Client: What surface does my binder cover? The target is an integrase core domain protein from Leptospira.

Target sequence: MNQDFKVLGLDKIWLSDITYIPVAGRWSYLFAIKDLFNREIIGWELGPTLETHHLLNAFEKALIRRRHPKGIIFHSDRGVQYASKDFRKLLNTNEFIQSMSRKGNCYDNAPMESFFKTLKVEEVYRRKFNTIKEAKYFLFDYIERYYNKRRRHSALGYLNPVEFRERITA

Starting minibinder: MNWDDLTPYERRKAESARMDARILKAHGLMTPEMVQQGIDERAAQMPDREKMKEVFQEVADEVAAE

In silico complex, binder last:
């Protein structure tokens, strides 16, 4: 049921996934973390490999951004990076509860997949990245300046994610 | 492959692969190496790896033919 995905506040459920972005004629990988409540991207990393340390880096950025909250449900697909010993240890150290999609149950991560589709249609399809540095520049602009601070969402009463967060925390 | 046999999760992954293939094509990067690496890496993340290799290959072929 769609109500099973509802969350009643910031920093209750974080979603994460990895997507593929061509950079310099090779695949690069965007690791992203989203707050389910306001749809904000709160941590991300563009890496040249699928190595787990890129996920750890993205997660630590989210922790810093949200001032090291505790007791959060961290939801992802069953990728090897999310099942790794290092990542599970990091979650446990920060008192997070790990949730991974069951085989055949995909609706929990749909908001993250929607973000990736939007990013690809609006930015990645329209712009060929010739270097990792260039890709990081445009991803920063898209994610931090546009998506989080300007892109309106009907689910948020046509507010952008940051504006929504600021209203509920004022 | 019969698309009616895909779970909702598998269908979302197939459509994501379709978008990625279209990006490769639009950028002139749809080489055999890029396509095959994407198929293999995506399939490795799926519960049914061999089924999804076939699905991702079919998606790439459809995009190449557009």
């Amino acid at each position: 049921m769609n109500q099973d995905f509802k969350v009643l506040g910031l920093d209750k459920i974080w979603l994460s996934d990895i997507t593929y972005i061509p950079v310099a004629g090779r695949w690069s990988y965007l690791f992203a973390i989203k707050d389910l409540f306001n749809r904000e991207i709160i941590g991300w990393e563009l890496g040249p490999t699928l190595e787990t340390h890129h996920l750890l880096n993205a997660f630590e950025k989210a922790l810093i951004r949200r001032r090291h909250p505790k007791g959060i449900i961290f939801h992802s697909d069953r990728g090897v990076q999310y099942a790794s010993k290092d990542f599970r240890k990091l979650l446990n150290t920060n008192e997070f509860i790990q949730s991974m999609s069951r085989k055949g149950n995909c609706y929990d991560n749909a908001p993250m997949e929607s973000f990736f589709k939007t990013l690809k249609v609006e930015e990645v399809y329209r712009r060929k990245f010739n270097t990792i540095k260039e890709a990081k520049y445009f991803l920063f602009d898209y994610i931090e300046r546009y998506y989080n601070k300007r892109r309106r969402h009907s689910a948020l009463g046509y507010l952008n994610p940051v504006e929504f967060r600021e209203r509920i925390t004022a | 492959m019969n698309w009616d046999d895909l779970t909702p999760y598998e269908r979302r992954k197939a459509e994501s692969a379709r978008m990625d293939a279209r990006i490769l094509k639009a950028h002139g990067l749809m080489t055999p190496e890029m396509v095959q690496q994407g198929i293999d890496e995506r399939a490795a993340q799926m519960p049914d790896r061999e089924k999804m290799k076939e699905v991702f290959q079919e998606v790439a072929d459809e995009v190449a033919a557009e």

Consultant: It covers the target's strands around Y20, P22 and W27, an acidic patch at D17 and D77, and the helical stretch from E113 to Y125 with the loop beyond. Every structure and outcome here is computed, with nothing measured.

Client: The first round is D20G/L24A, in the binder's first helix. D20 forms a salt bridge with target K120, and L24 rests on target P22 and W27. Does this reduce affinity?

Consultant: Yes, predicted affinity falls, and the binder has no reliable placement. Losing the charge or the hydrophobic bulk could be responsible, as could glycine loosening the helix.

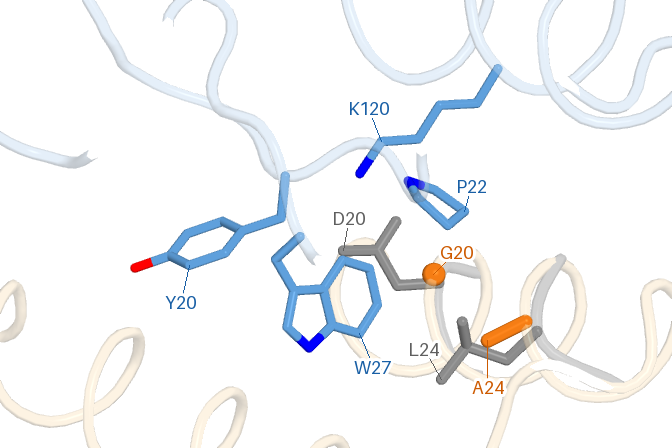
D20G/L24A near target P22, W27 and K120, with old side chains gray, new ones orange and target residues blue. Here and below, any dashes link polar atoms that lie close in one sampled model; the discussion ignores those that don't recur across predictions.

Client: In that helix, H27 hydrogen-bonds to the target backbone at V124 and Y125 and touches R127 and K128. How would H27R fare?

Consultant: Likely better, and it becomes the current lead. Arginine bonds to the backbone of target V124 and R127 and still lies along R127 and K128. Its long reach and hydrogen-bond donors probably suit the carbonyls at this helix end.

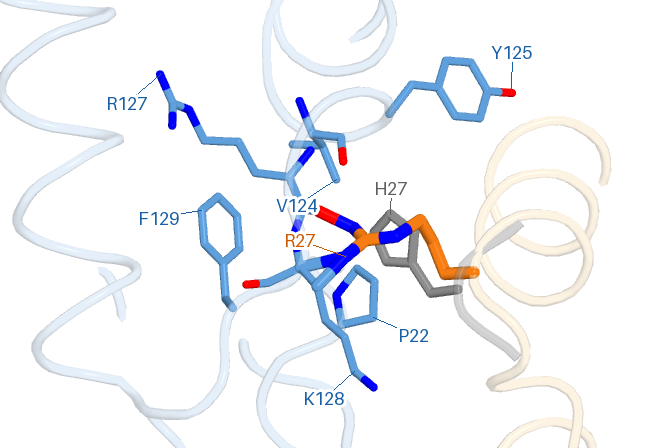
H27R beside target V124, Y125, R127 and K128.

Client: Imagine the current lead with Y9N/L24A. Y9, early in the first helix, touches target D77 and C106, while L24 covers P22 and W27. How would affinity compare?

Consultant: It is predicted to be lower. N9 has no lasting partner, and A24 only grazes target W27. Both swaps give up contact surface, so neither takes the blame alone.

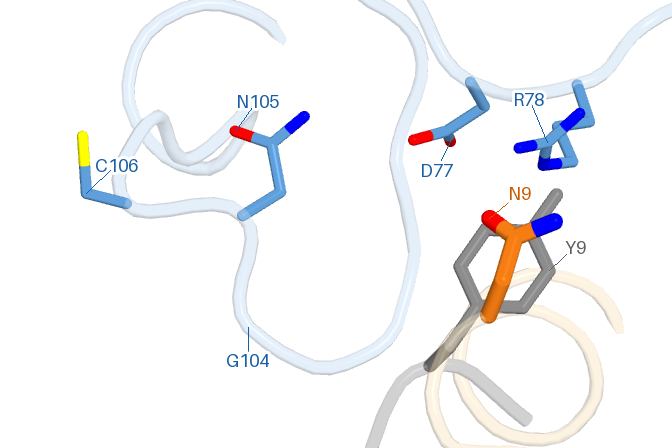
Y9N near target D77 and C106.

Client: R27 holds the target backbone at V124 and R127. Claim: R27N makes a better binder. Agree or disagree?

Consultant: Disagree; predicted binding is far worse. The complex no longer settles into a dependable arrangement. Asparagine can donate hydrogen bonds, but probably reaches less well than histidine or arginine.

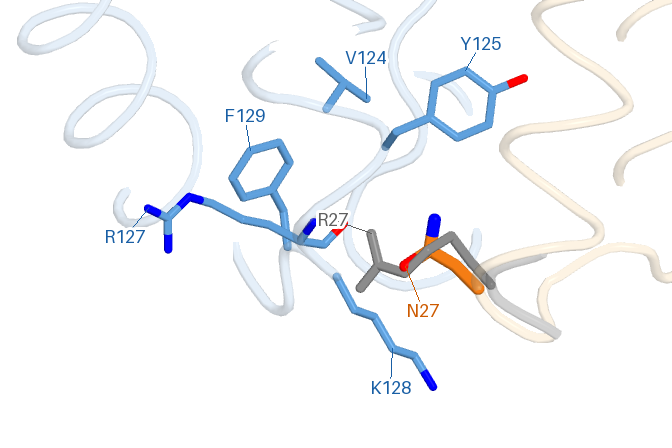
R27N near target V124, R127 and K128.

Client: In the first helix, D20 meets target W27 and K120, and R22 brushes Y125. Gain, loss or no change from D20P/R22Y?

Consultant: A large predicted loss, with the binder's position left uncertain. Proline removes the salt bridge and tends to break helices, making it the likelier cause, though R22Y may contribute.

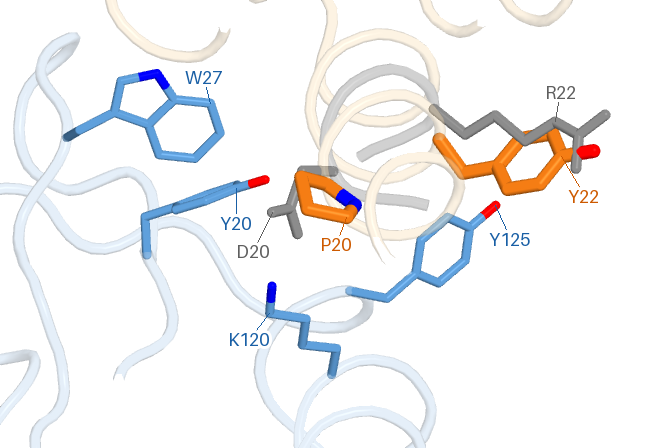
D20P/R22Y near target W27, K120 and Y125.

Client: I23, also in that helix, sits against target K120, V124 and Y125. Does I23T reduce affinity?

Consultant: Yes, predicted affinity decreases. Of those partners, threonine keeps only Y125. A smaller, polar side chain probably fills this largely hydrophobic hollow poorly.

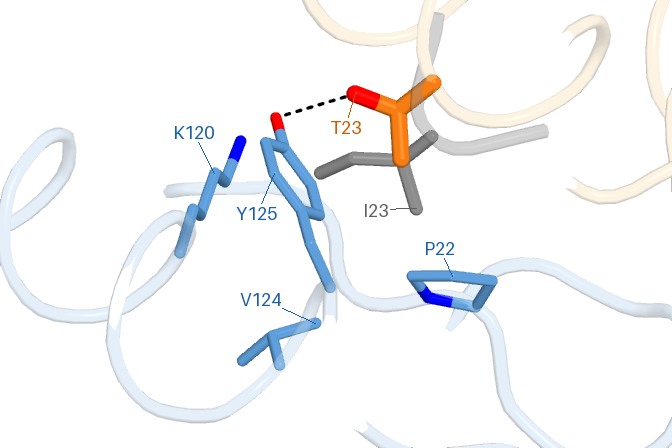
I23T among target P22, K120, V124 and Y125.

Client: In the second helix, Q37 touches target W27 and hydrogen-bonds to Y29. How would the binder fare with Q37K?

Consultant: Likely better, so the swap is kept. Lysine stays against target W27 but loses the Y29 bond and comes near the like-charged R26. These contacts don't explain the improvement.

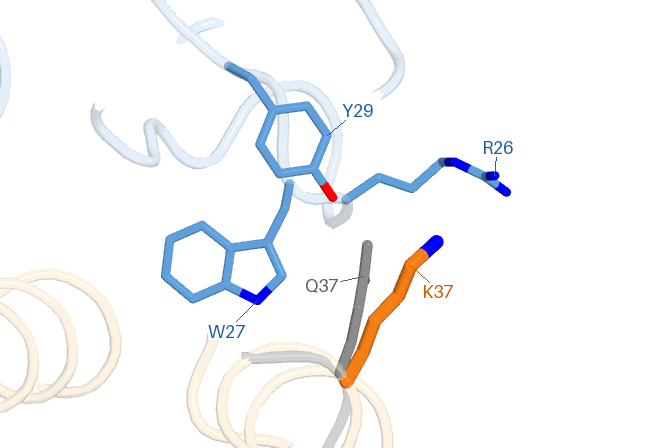
Q37K beside target R26, W27 and Y29.

Client: Further along, R42 leans on target Y20. Imagine changing only that, with R42F. How would affinity compare?

Consultant: Much lower, by prediction. Phenylalanine touches target Y20 and W27, but binder M19 loses target K120 and binder I23 loses P22. The ring may disturb how the first helix sits.

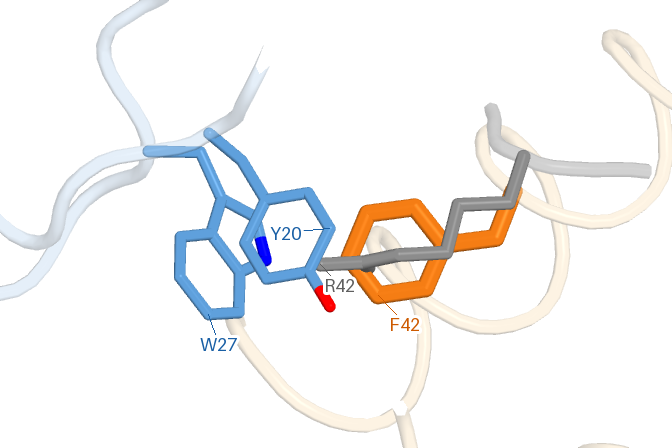
R42F beside target Y20 and W27.

Client: L29, in the loop between the helices, skims target P22 and G25. Claim: L29G binds better.

Consultant: Disagree; it is expected to bind worse. Glycine makes no persistent contact. Leucine may seal the interface edge or steady the loop.

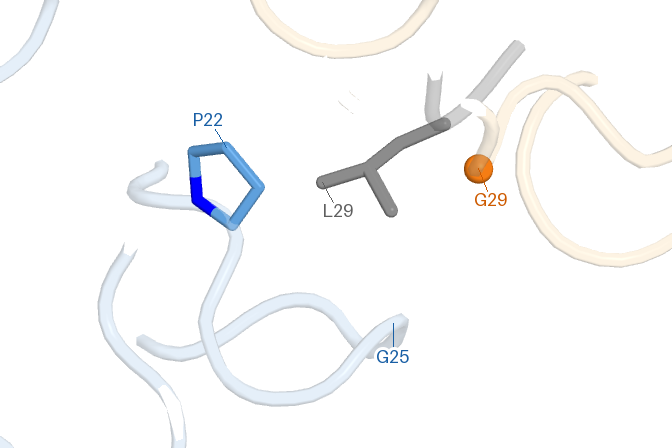
L29G near target P22 and G25.

Client: Back to R42, against target Y20. Gain, loss or no change from R42I?

Consultant: A large computed loss. Isoleucine still touches Y20, but the binder shifts, and its K13 loses a salt bridge to target D77. With both ring and branched hydrophobes faring badly, arginine's charge or flexibility probably matters.

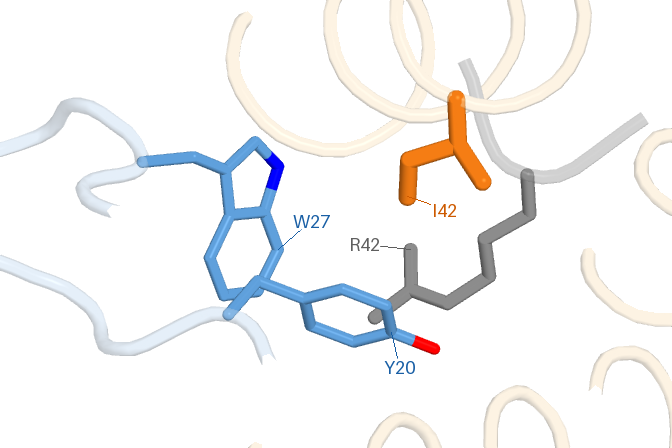
R42I beside target Y20 and W27.

Client: S16, in the first helix, has no regular partner. Q45, in the second, bonds to the backbone of target V80. Does S16M/Q45R reduce affinity?

Consultant: No, predicted affinity increases, and both carry forward. M16 lies against target F116, K117 and K120. R45 forms salt bridges with target D17 and D77 and hydrogen-bonds to Y20 and the I18 backbone. Filling a gap and complementing the acidic patch are both plausible gains, but their shares are unknown.

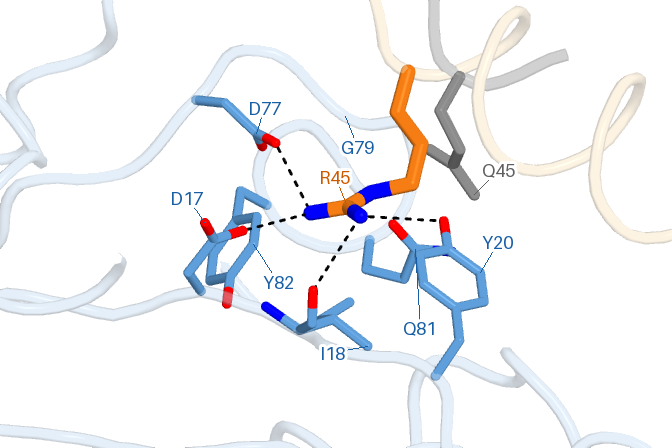
Q45R near target D17, I18, Y20 and D77.

Client: I23 now touches target P22 and Y125. How would I23L fare?

Consultant: Likely on par, so the current lead stays. Leucine keeps the same partners, suggesting that hydrophobic bulk matters more here than branching.

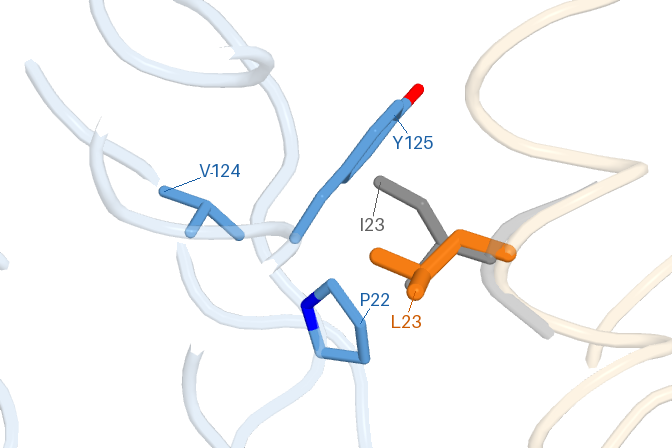
I23L beside target P22, V124 and Y125.

Client: Imagine R12W/I23T/L24I/R45G. In the first helix, R12 pairs with target D108 and E113, I23 touches P22 and Y125, and L24 meets P22 and W27. R45 engages target D17 and D77. How would affinity compare?

Consultant: It is modelled as far lower. W12 touches target E113 and K117 without salt bridges, T23 keeps only Y125, I24 retains its partners, and G45 just brushes R78 and G79. Lost charge pairs probably hurt, but only I23T has also proved costly by itself.

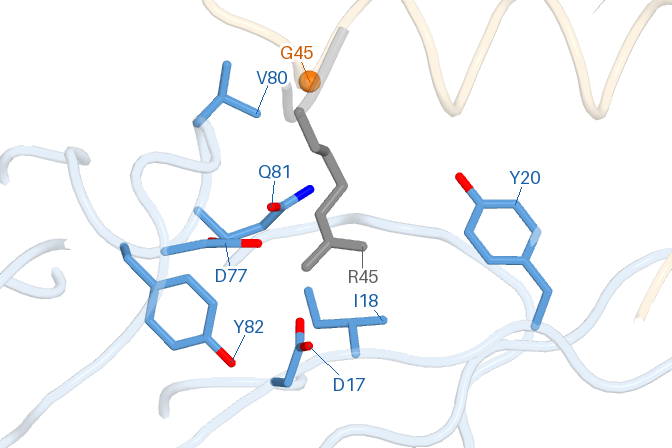
R45G near target D17, I18, Y20 and D77.

Client: Next is K13R/M19I/A21F/I39V. In the first helix, K13 pairs with target D17 and E113, and M19 touches K117, K120 and Y125. Neither A21 nor the second helix's I39 has a consistent partner. Claim: this binds better.

Consultant: Agree, as a prediction, and all four are kept. R13 bridges target D17 and D77, I19 rests along K117 and K120, F21 reaches W27, and V39 remains out of contact. The charge pairing and added aromatic contact may help, but no swap is isolated.

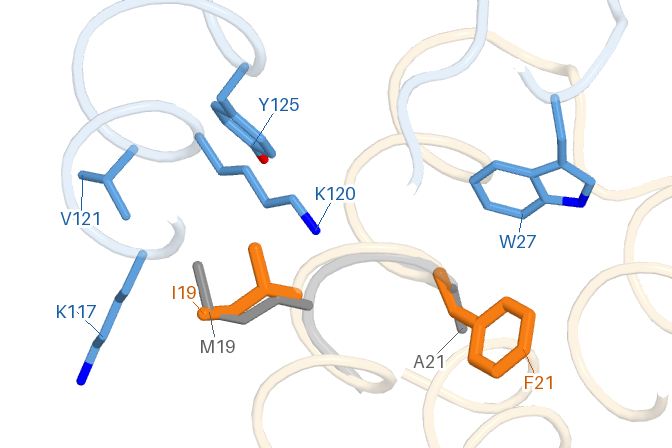
M19I/A21F near target W27, K117, K120 and Y125.

Client: With I19 lying along target K117 and K120, gain, loss or no change from I19H?

Consultant: A predicted loss. Histidine leaves those lysines to hydrogen-bond with target Y125, and binder I23 loses target P22. The lysines' hydrocarbon stems probably prefer a nonpolar neighbor.

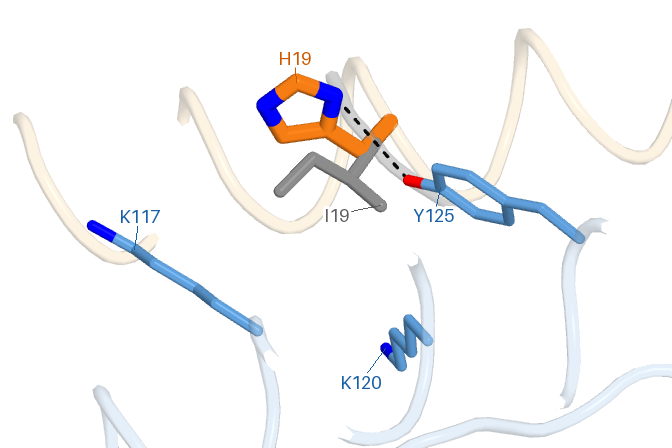
I19H near target K117, K120 and Y125.

Client: L24 still rests on target P22 and W27. Does L24F reduce affinity?

Consultant: Yes, predicted affinity drops sharply. Phenylalanine keeps both and adds target R26, but binder R27 loses its hold on target Y125 and K128, and binder M34 loses G25. The ring may be too bulky, pushing neighbors off the surface.

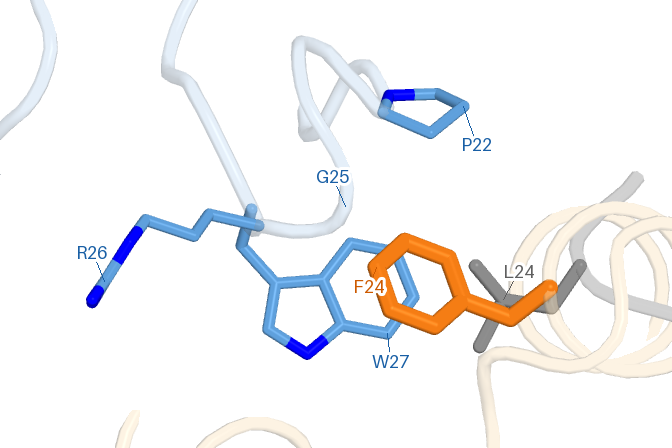
L24F beside target P22, R26 and W27.

Client: Which design is best overall?

Consultant: The one from round fourteen, carrying K13R/S16M/M19I/A21F/H27R/Q37K/I39V/Q45R. It is predicted to bind far better than the start, with a confidently modelled interface.

Final sequence: MNWDDLTPYERRRAEMARIDFRILKARGLMTPEMVQKGVDERAARMPDREKMKEVFQEVADEVAAE

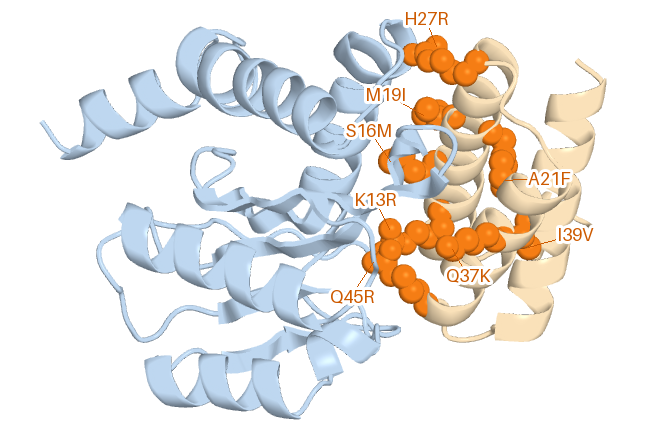
The final complex, with the target pale blue, the binder pale orange and side chains changed from the start as orange spheres.

Client: What does this target want from a binder?

Consultant: The predictions favor a hydrophobic center bordered by charges. On the binder, that means isoleucine or leucine at 23, leucine at 24 and 29, and a nonpolar residue at 19. M16 along the target helix and F21 and M34 on target W27 extend that center, though none is tested alone.

Around it, they favor binder R27 for the backbone near target V124, R42 beside Y20, and K37 beside W27. With less direct evidence, they support R13 and R45 at target D17 and D77, R12 at E113, and D20 at K120.

They disfavor asparagine at 27, threonine at 23, histidine at 19, phenylalanine at 24, glycine at 29, and phenylalanine or isoleucine at 42. Glycine or proline at 20 and alanine at 24 also look risky, though each appears only alongside another swap.